User: The target is the thiol reductase thioredoxin from Halobacteria.

Target sequence: MAVTIKDFYADWCGPCKSQEQILEELEAEYDGVEFERIDVDERQEIANEYQVRSLPTLIVENDEGIVDRFVGVTQADDLTDAFEKAQAGAEA

Starting nanobody, numbered sequentially along the chain: EVQLVESGGGLVQPGRSLTLSCAASGFTGIFLSMGWYRQAPGKQRELVAAILFGSTNYADSVKGRFTISRDNAKNSIYLQMNSLRPEDTALYYCAAKRGILSPHYWGQGTQVTVSS

The two are predicted to dock like this:
Amino acid sequence: MAVTIKDFYADWCGPCKSQEQILEELEAEYDGVEFERIDVDERQEIANEYQVRSLPTLIVENDEGIVDRFVGVTQADDLTDAFEKAQAGAEA
Amino acid sequence: EVQLVESGGGLVQPGRSLTLSCAASGFTGIFLSMGWYRQAPGKQRELVAAILFGSTNYADSVKGRFTISRDNAKNSIYLQMNSLRPEDTALYYCAAKRGILSPHYWGQGTQVTVSS
């Protein structure tokens, strides 16, 4: 399954910097996941589409749709669990 | 009507300090975020420092030299700029947001010039 993680951020968001560092480390270690960074000030239409109401917000999705949504700084273990779930695909 | 008014800019020598102030009026609530941006001639506007609740964020080029602070009672923010360098020369804008997806409110800017 093709897996994407969307990181919704803004330059004025301090916690978003912490999240970015976590994602950079994961991106170096994880193949098969597309990492997208979405600046909510530049891409408000996409942030509205995903109903982003706090930052950072992370959306893990595959070809079938949204698999997980995380609000706030999310650690690598939770993200890798979500990646693996999304890569395995939905059984139901 | 929301207005942001900056003050404290000027001409200073390298290694000196300045304090910028920004007062917001026309809004009785608390802004989600307030911060400072700067724009040098021929360059894009860039974040200098911002406050989101109690969390601060700084551009790497100013970390350790600049300190942002906020006075919610006065709807004001301040930027203490120490160890100023010529590359800090820019028009400094105060900015505020009411919500994550709302547009920024901008001040008129205050010029900071660091030169011998």

Reply: All structures and binding effects discussed here are computed predictions, with no measurements behind them.

User: The first round puts valine in place of Ser55, in the nanobody's CDR2. What happens?

Reply: Ser55 only grazes the target's Gly14 and Pro15. The variant is predicted to bind more weakly, so the starting sequence remains the working design. No reliable bound structure emerges, and such slight contacts do not explain the result.

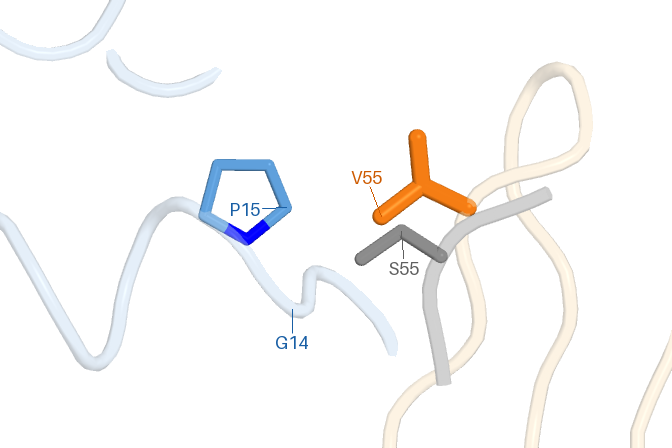
Valine in place of Ser55 near the target's Gly14 and Pro15, with the old side chain gray, the new one orange and target residues blue. In every panel, a dashed line is a polar contact in that particular model; the description keeps to bonds found in a majority of the models.

User: What about isoleucine in place of Leu32 and methionine in place of Ser33, in CDR1?

Reply: Both original residues rest against the target's Trp12. The pair brings a predicted gain and joins the working design. Met33 lies against Trp12, while Ile32 has no lasting contact. In CDR3, Leu101 picks up the target's Val40 and Ile100 leaves its Ser54. Methionine's long, flexible side chain may cover the tryptophan ring better than serine does, though neither mutation is tested alone.

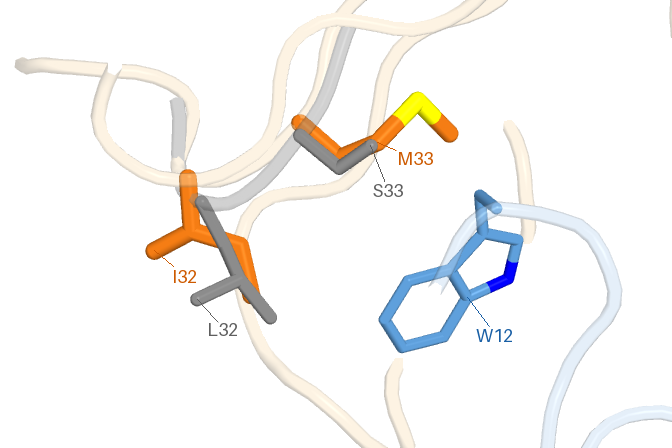
Methionine in place of Ser33 and isoleucine in place of Leu32, beside the target's Trp12.

User: And lysine in place of Tyr58 in CDR2, with arginine in place of Lys97 in CDR3?

Reply: Tyr58's backbone hydrogen-bonds to the target's Lys17, while Lys97 touches the target's Trp12 and forms a salt bridge with its Asp41. This is a predicted loss, and both mutations are dropped. The binding geometry becomes uncertain. Lys58 might repel the target's Lys17, or arginine's broader tip might fit poorly despite keeping the charge.

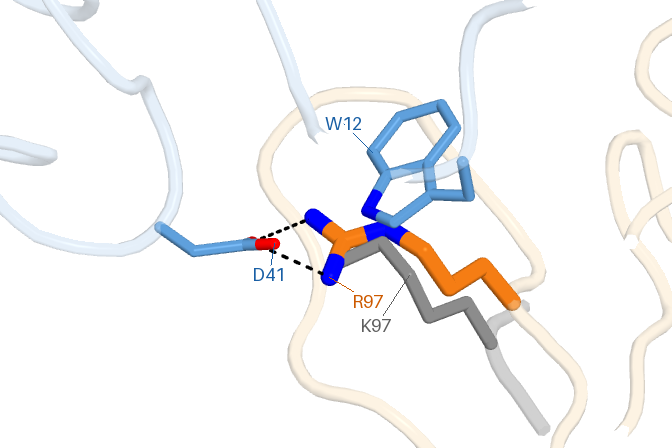
Arginine in place of Lys97, with the target's Trp12 and Asp41.

User: How do histidine in place of Ile100 and tryptophan in place of Leu101 fare, both in CDR3?

Reply: Ile100 meets the target's Trp12 and Leu55. Leu101 nestles against the target's Val40, Ala47 and Asn48, and its backbone hydrogen-bonds to Gln44 there. The variant is predicted to bind much more weakly and is set aside. It cannot be placed reliably, perhaps because rigid rings fit badly where branched aliphatic side chains sat.

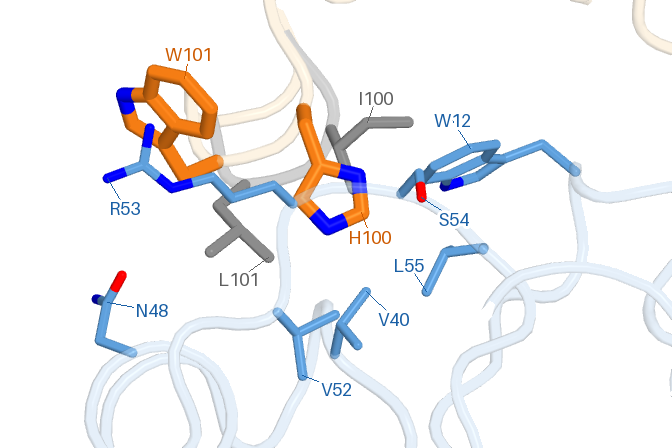
Tryptophan in place of Leu101 and histidine in place of Ile100, overlaid on the earlier design's pose, with target residues including Trp12, Val40, Asn48 and Leu55.

User: What comes of valine in place of Leu52 in CDR2, plus leucine in place of His104 in CDR3?

Reply: Leu52 contacts the target's Trp12, and His104 its Asp41. Predicted binding is essentially unchanged, so the working design stays. Both replacements keep those partners. The nanobody's Ala50 loses Trp12, while its Asn57 leaves the target's Gly14 and shifts a hydrogen bond from the backbone of Asp11 to that of Trp12. The mutations could each be neutral or could offset one another.

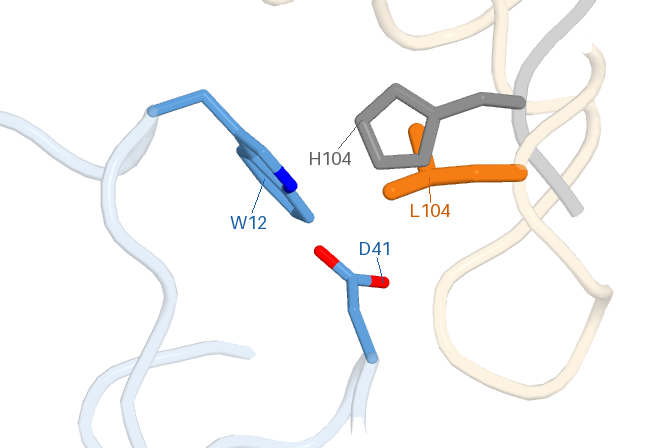
Leucine in place of His104, with the target's Trp12 and Asp41.

User: Suppose CDR2 takes isoleucine in place of Asn57 and serine in place of Tyr58?

Reply: Asn57 touches the target's Gly14 and Lys17, hydrogen-bonding to that lysine and to the backbone of Asp11. Tyr58's backbone bonds to the same lysine. The result is a predicted loss, and neither mutation is kept. Ile57 leans on the target's Trp12, Ser58 makes no steady contact, and the nanobody's Ala50 loses Trp12. The missing hydrogen bonds probably matter, outweighing any relief as framework Lys63 parts from the like-charged Lys17.

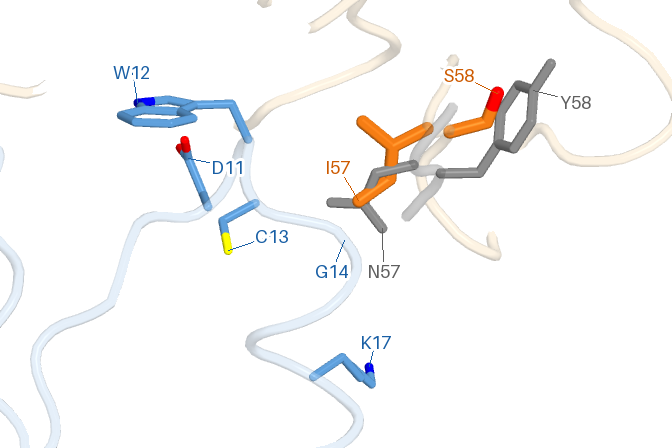
Isoleucine in place of Asn57 and serine in place of Tyr58, with the target's Asp11, Trp12, Cys13, Gly14 and Lys17.

User: What does asparagine in place of Leu101 do alone?

Reply: This CDR3 leucine sits against the target's Val40, Ala47 and Asn48, with a backbone hydrogen bond to Gln44. The predicted loss is large, so leucine stays. No dependable complex is modelled. Asparagine is similar in size but polar, which suggests that this patch needs a hydrophobic side chain.

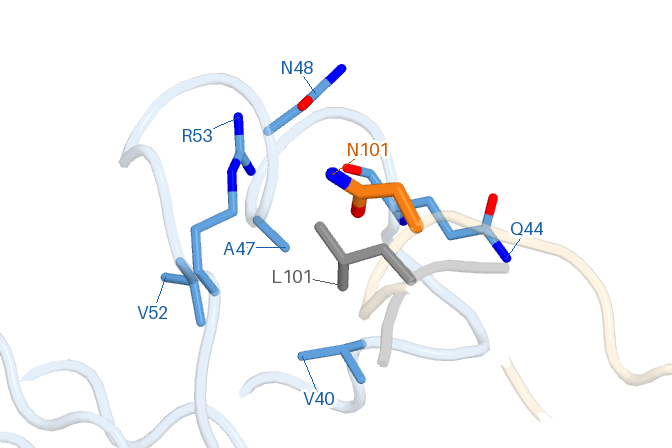
Asparagine in place of Leu101, with target residues including Val40, Gln44, Ala47 and Asn48.

User: And glutamine in place of Asn57 together with histidine in place of Leu101?

Reply: Asn57 supplies CDR2 hydrogen bonds to the target's Asp11 and Lys17, while Leu101 covers the patch around its Val40. Much weaker binding is predicted, and the pair is discarded. With the bound arrangement unresolved, the reasons are tentative: histidine again brings polarity to the leucine's site, and glutamine may overreach asparagine's partners.

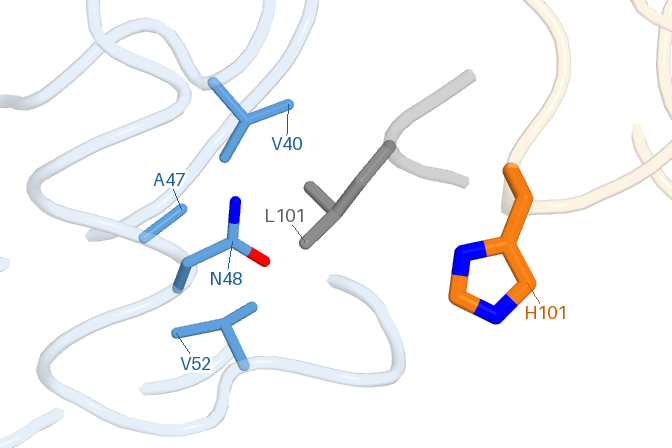
Histidine in place of Leu101, overlaid on the earlier design's pose, with the target's Val40, Ala47, Asn48 and Val52.

User: How about glutamine in place of Phe53 in CDR2 and glutamate in place of Gly99 in CDR3?

Reply: Neither original residue touches the target consistently. The variant is predicted to bind more tightly and becomes the working design. The new residues make no lasting contact either, although the nanobody's Leu52 now reaches the target's Cys13. The contacts offer little explanation; an indirect effect on loop shape is possible.

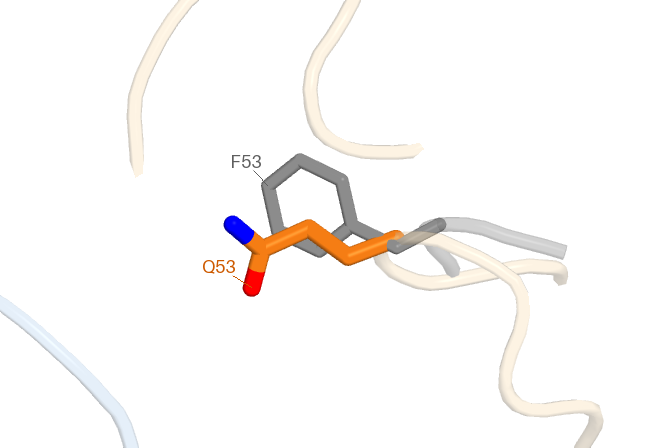
Glutamine in place of Phe53, with no target residue near enough to draw.

User: What happens with valine in place of Leu52 by itself?

Reply: Leu52 now lies against the target's Trp12 and Cys13. This round gives a predicted gain, and valine is carried forward. Val52 keeps only Trp12, and the nanobody's Ile100 loses the target's Arg53, so added contact is not the explanation. A shorter side chain may fit more comfortably beside the ring. In the earlier pairing, Leu104 or the different surrounding sequence may have hidden the benefit.

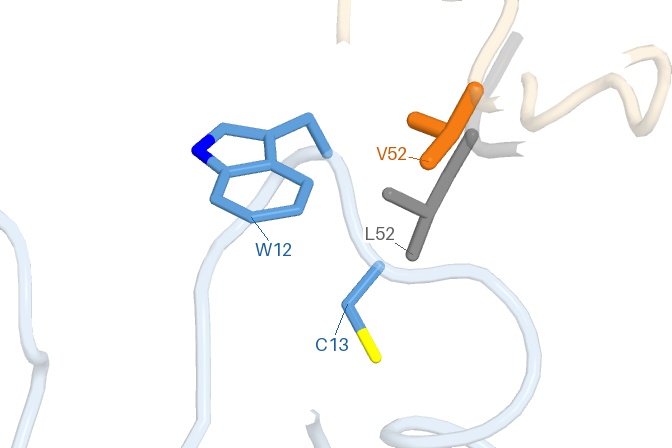
Valine in place of Leu52, with the target's Trp12 and Cys13.

User: And tyrosine in place of Met33 in CDR1, with tryptophan in place of Asn57 in CDR2?

Reply: Met33 covers the target's Trp12, while Asn57 touches its Gly14 and bonds to its Asp11 backbone and Lys17. A large predicted loss leaves the working design as it is. The variant finds no convincing placement. Two bulky rings may crowd the site, and tryptophan is unlikely to reproduce asparagine's hydrogen bonds.

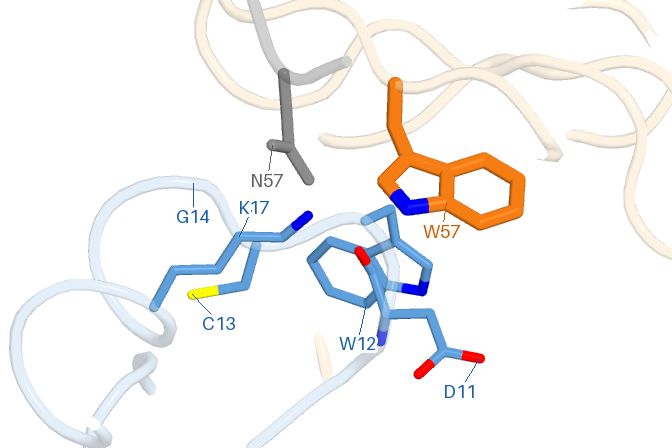
Tryptophan in place of Asn57, with the target's Asp11, Trp12, Cys13, Gly14 and Lys17.

User: In CDR3, what about leucine in place of Pro103 and tyrosine in place of His104?

Reply: Pro103 brushes the target's Gln44, and His104 rests on its Asp41. This variant is predicted to bind far more weakly and is not kept. Yet Leu103 still brushes Gln44, and Tyr104 retains the Asp41 contact while adding hydrogen bonds to the target's Trp12 and Asp41. Those contacts do not account for the outcome. Proline's rigidity may help hold the loop in shape.

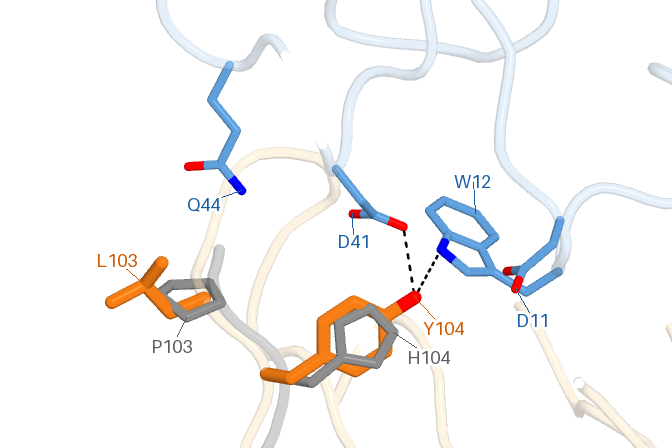
Tyrosine in place of His104 and leucine in place of Pro103, with the target's Asp11, Trp12, Asp41 and Gln44.

User: How do threonine in place of Ala50 in CDR2 and lysine in place of Ser102 in CDR3 compare?

Reply: Ala50 sits against the target's Trp12, while Ser102 skims its Asp41 and Gln44. Weaker binding is predicted, so both originals stay. Thr50 still meets Trp12, and Lys102 skims only Gln44. The nanobody's Leu101 loses its backbone bond to Gln44, and its His104 leaves Asp41. Lysine may disturb CDR3, or threonine may crowd the tryptophan.

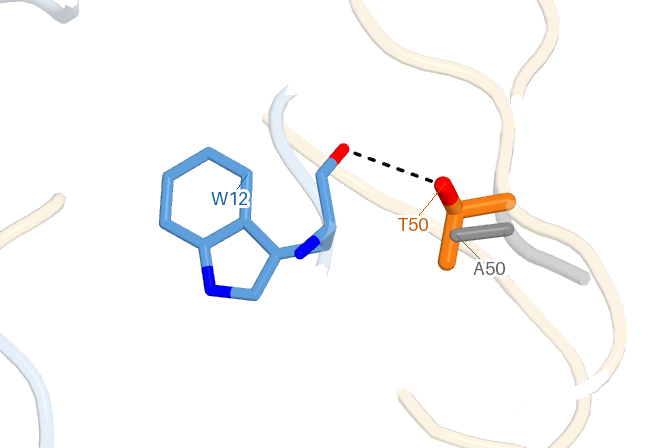
Threonine in place of Ala50, beside the target's Trp12.

User: What follows from glutamate in place of Tyr58 and tryptophan in place of Lys97?

Reply: In CDR2, Tyr58's backbone bonds to the target's Lys17; in CDR3, Lys97 touches the target's Trp12 and pairs with its Asp41. The pair is rejected after a large predicted loss. No trustworthy bound structure results. Tryptophan cannot form the salt bridge and adds bulk, a plausible cause, though glutamate may contribute.

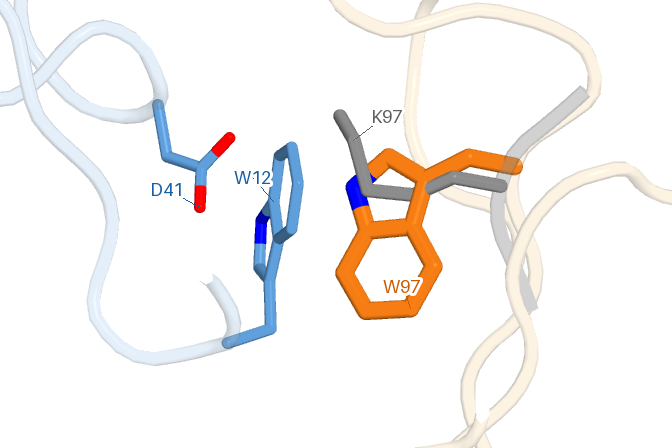
Tryptophan in place of Lys97, with the target's Trp12 and Asp41.

User: And tyrosine in place of Met33 alone?

Reply: Met33 is CDR1's contact with the target's Trp12. The variant is predicted to bind more weakly, so methionine remains. Tyr33 still touches Trp12, but the nanobody's Val52 no longer does, and framework Tyr37 loses its hydrogen bond and packing with the target's Asp11. CDR3's Ile100 regains the target's Arg53. The stiff ring probably displaces neighboring contacts. The predicted loss is larger when Trp57 accompanies it, which implicates that mutation too.

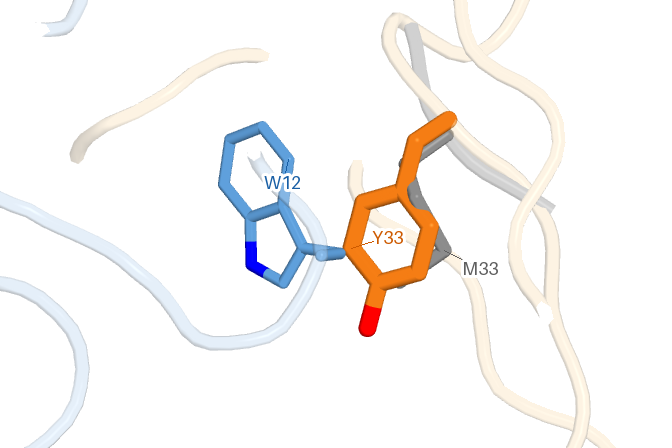
Tyrosine in place of Met33, beside the target's Trp12.

User: What about serine in place of Asn57 with phenylalanine in place of Lys97?

Reply: Asn57 ties CDR2 to the target's Asp11, Gly14 and Lys17, and Lys97 ties CDR3 to its Trp12 and Asp41. Predicted binding falls sharply, and neither mutation is adopted. The new contacts cannot be established. Serine may be too short to bridge asparagine's partners, and phenylalanine has no charge to offer Asp41, but their effects cannot be separated.

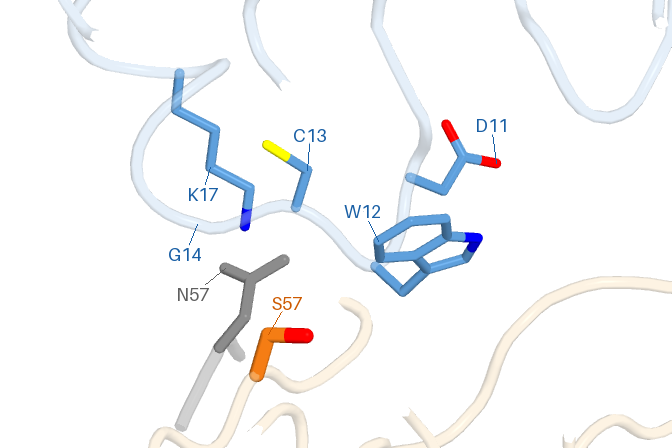
Serine in place of Asn57, with the target's Asp11, Trp12, Cys13, Gly14 and Lys17.

User: How do phenylalanine in place of Ile32 in CDR1 and glutamate in place of Arg98 in CDR3 fare?

Reply: Neither existing residue holds a steady contact with the target. The variant is predicted to bind more tightly, and both mutations enter the working design. Phe32 settles against the target's Trp12, while Glu98 has no lasting partner on the target. Added aromatic packing is a plausible reason, although the charge reversal could also matter.

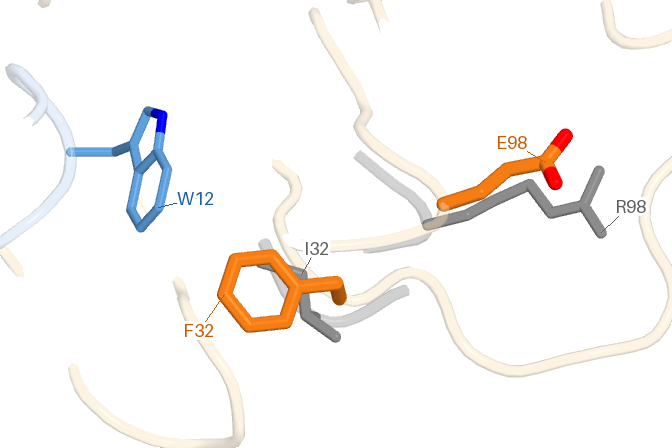
Phenylalanine in place of Ile32 and glutamate in place of Arg98, with the target's Trp12.

User: Which design ranks highest overall?

Reply: That last working design, which has a confidently modelled interface and is predicted to bind much more tightly than the start. It carries Phe32, Met33, Val52, Gln53, Glu98 and Glu99.

Its sequence: EVQLVESGGGLVQPGRSLTLSCAASGFTGIFFMMGWYRQAPGKQRELVAAIVQGSTNYADSVKGRFTISRDNAKNSIYLQMNSLRPEDTALYYCAAKEEILSPHYWGQGTQVTVSS

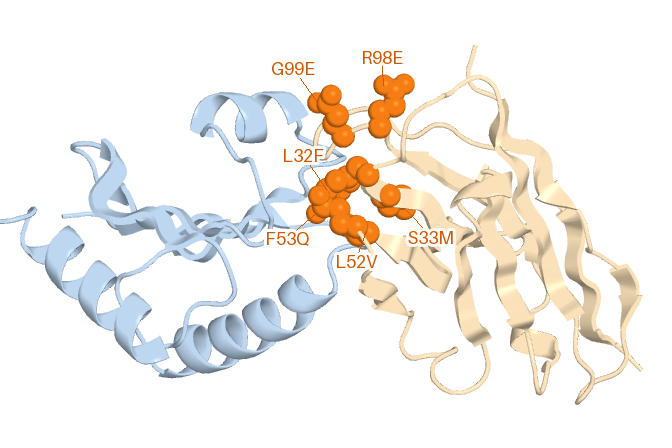
The whole final complex, with the target pale blue, the nanobody pale orange and side chains that differ from the start as orange spheres.

User: What does this target want from a binder?

Reply: The predictions favor a close-fitting, largely nonpolar cradle for the target's Trp12, built around the nanobody's aromatic Phe32, flexible Met33, small Ala50 and aliphatic Leu47, Val52 and Ile100. They also favor leucine at nanobody position 101, against the target's Val40, Ala47 and Asn48, with the backbone at 101 and 102 bonding to the target's Gln44.

Around that core, they favor keeping the polar links: the nanobody's Asn57 amide to the target's Asp11 backbone and Lys17, its Tyr37 to Asp11, its Tyr58 backbone to Lys17, and its positive Lys97 to Asp41. The evidence for positions 57, 58 and 97 comes from paired mutations, and Tyr37 is never varied.

The clearest things to avoid are polar asparagine at nanobody position 101 and bulky tyrosine at 33. Paired mutations also argue against rings at 101, against replacing Asn57 or Lys97, and against combining Leu103 with Tyr104, where extra hydrogen bonds come with a large predicted loss.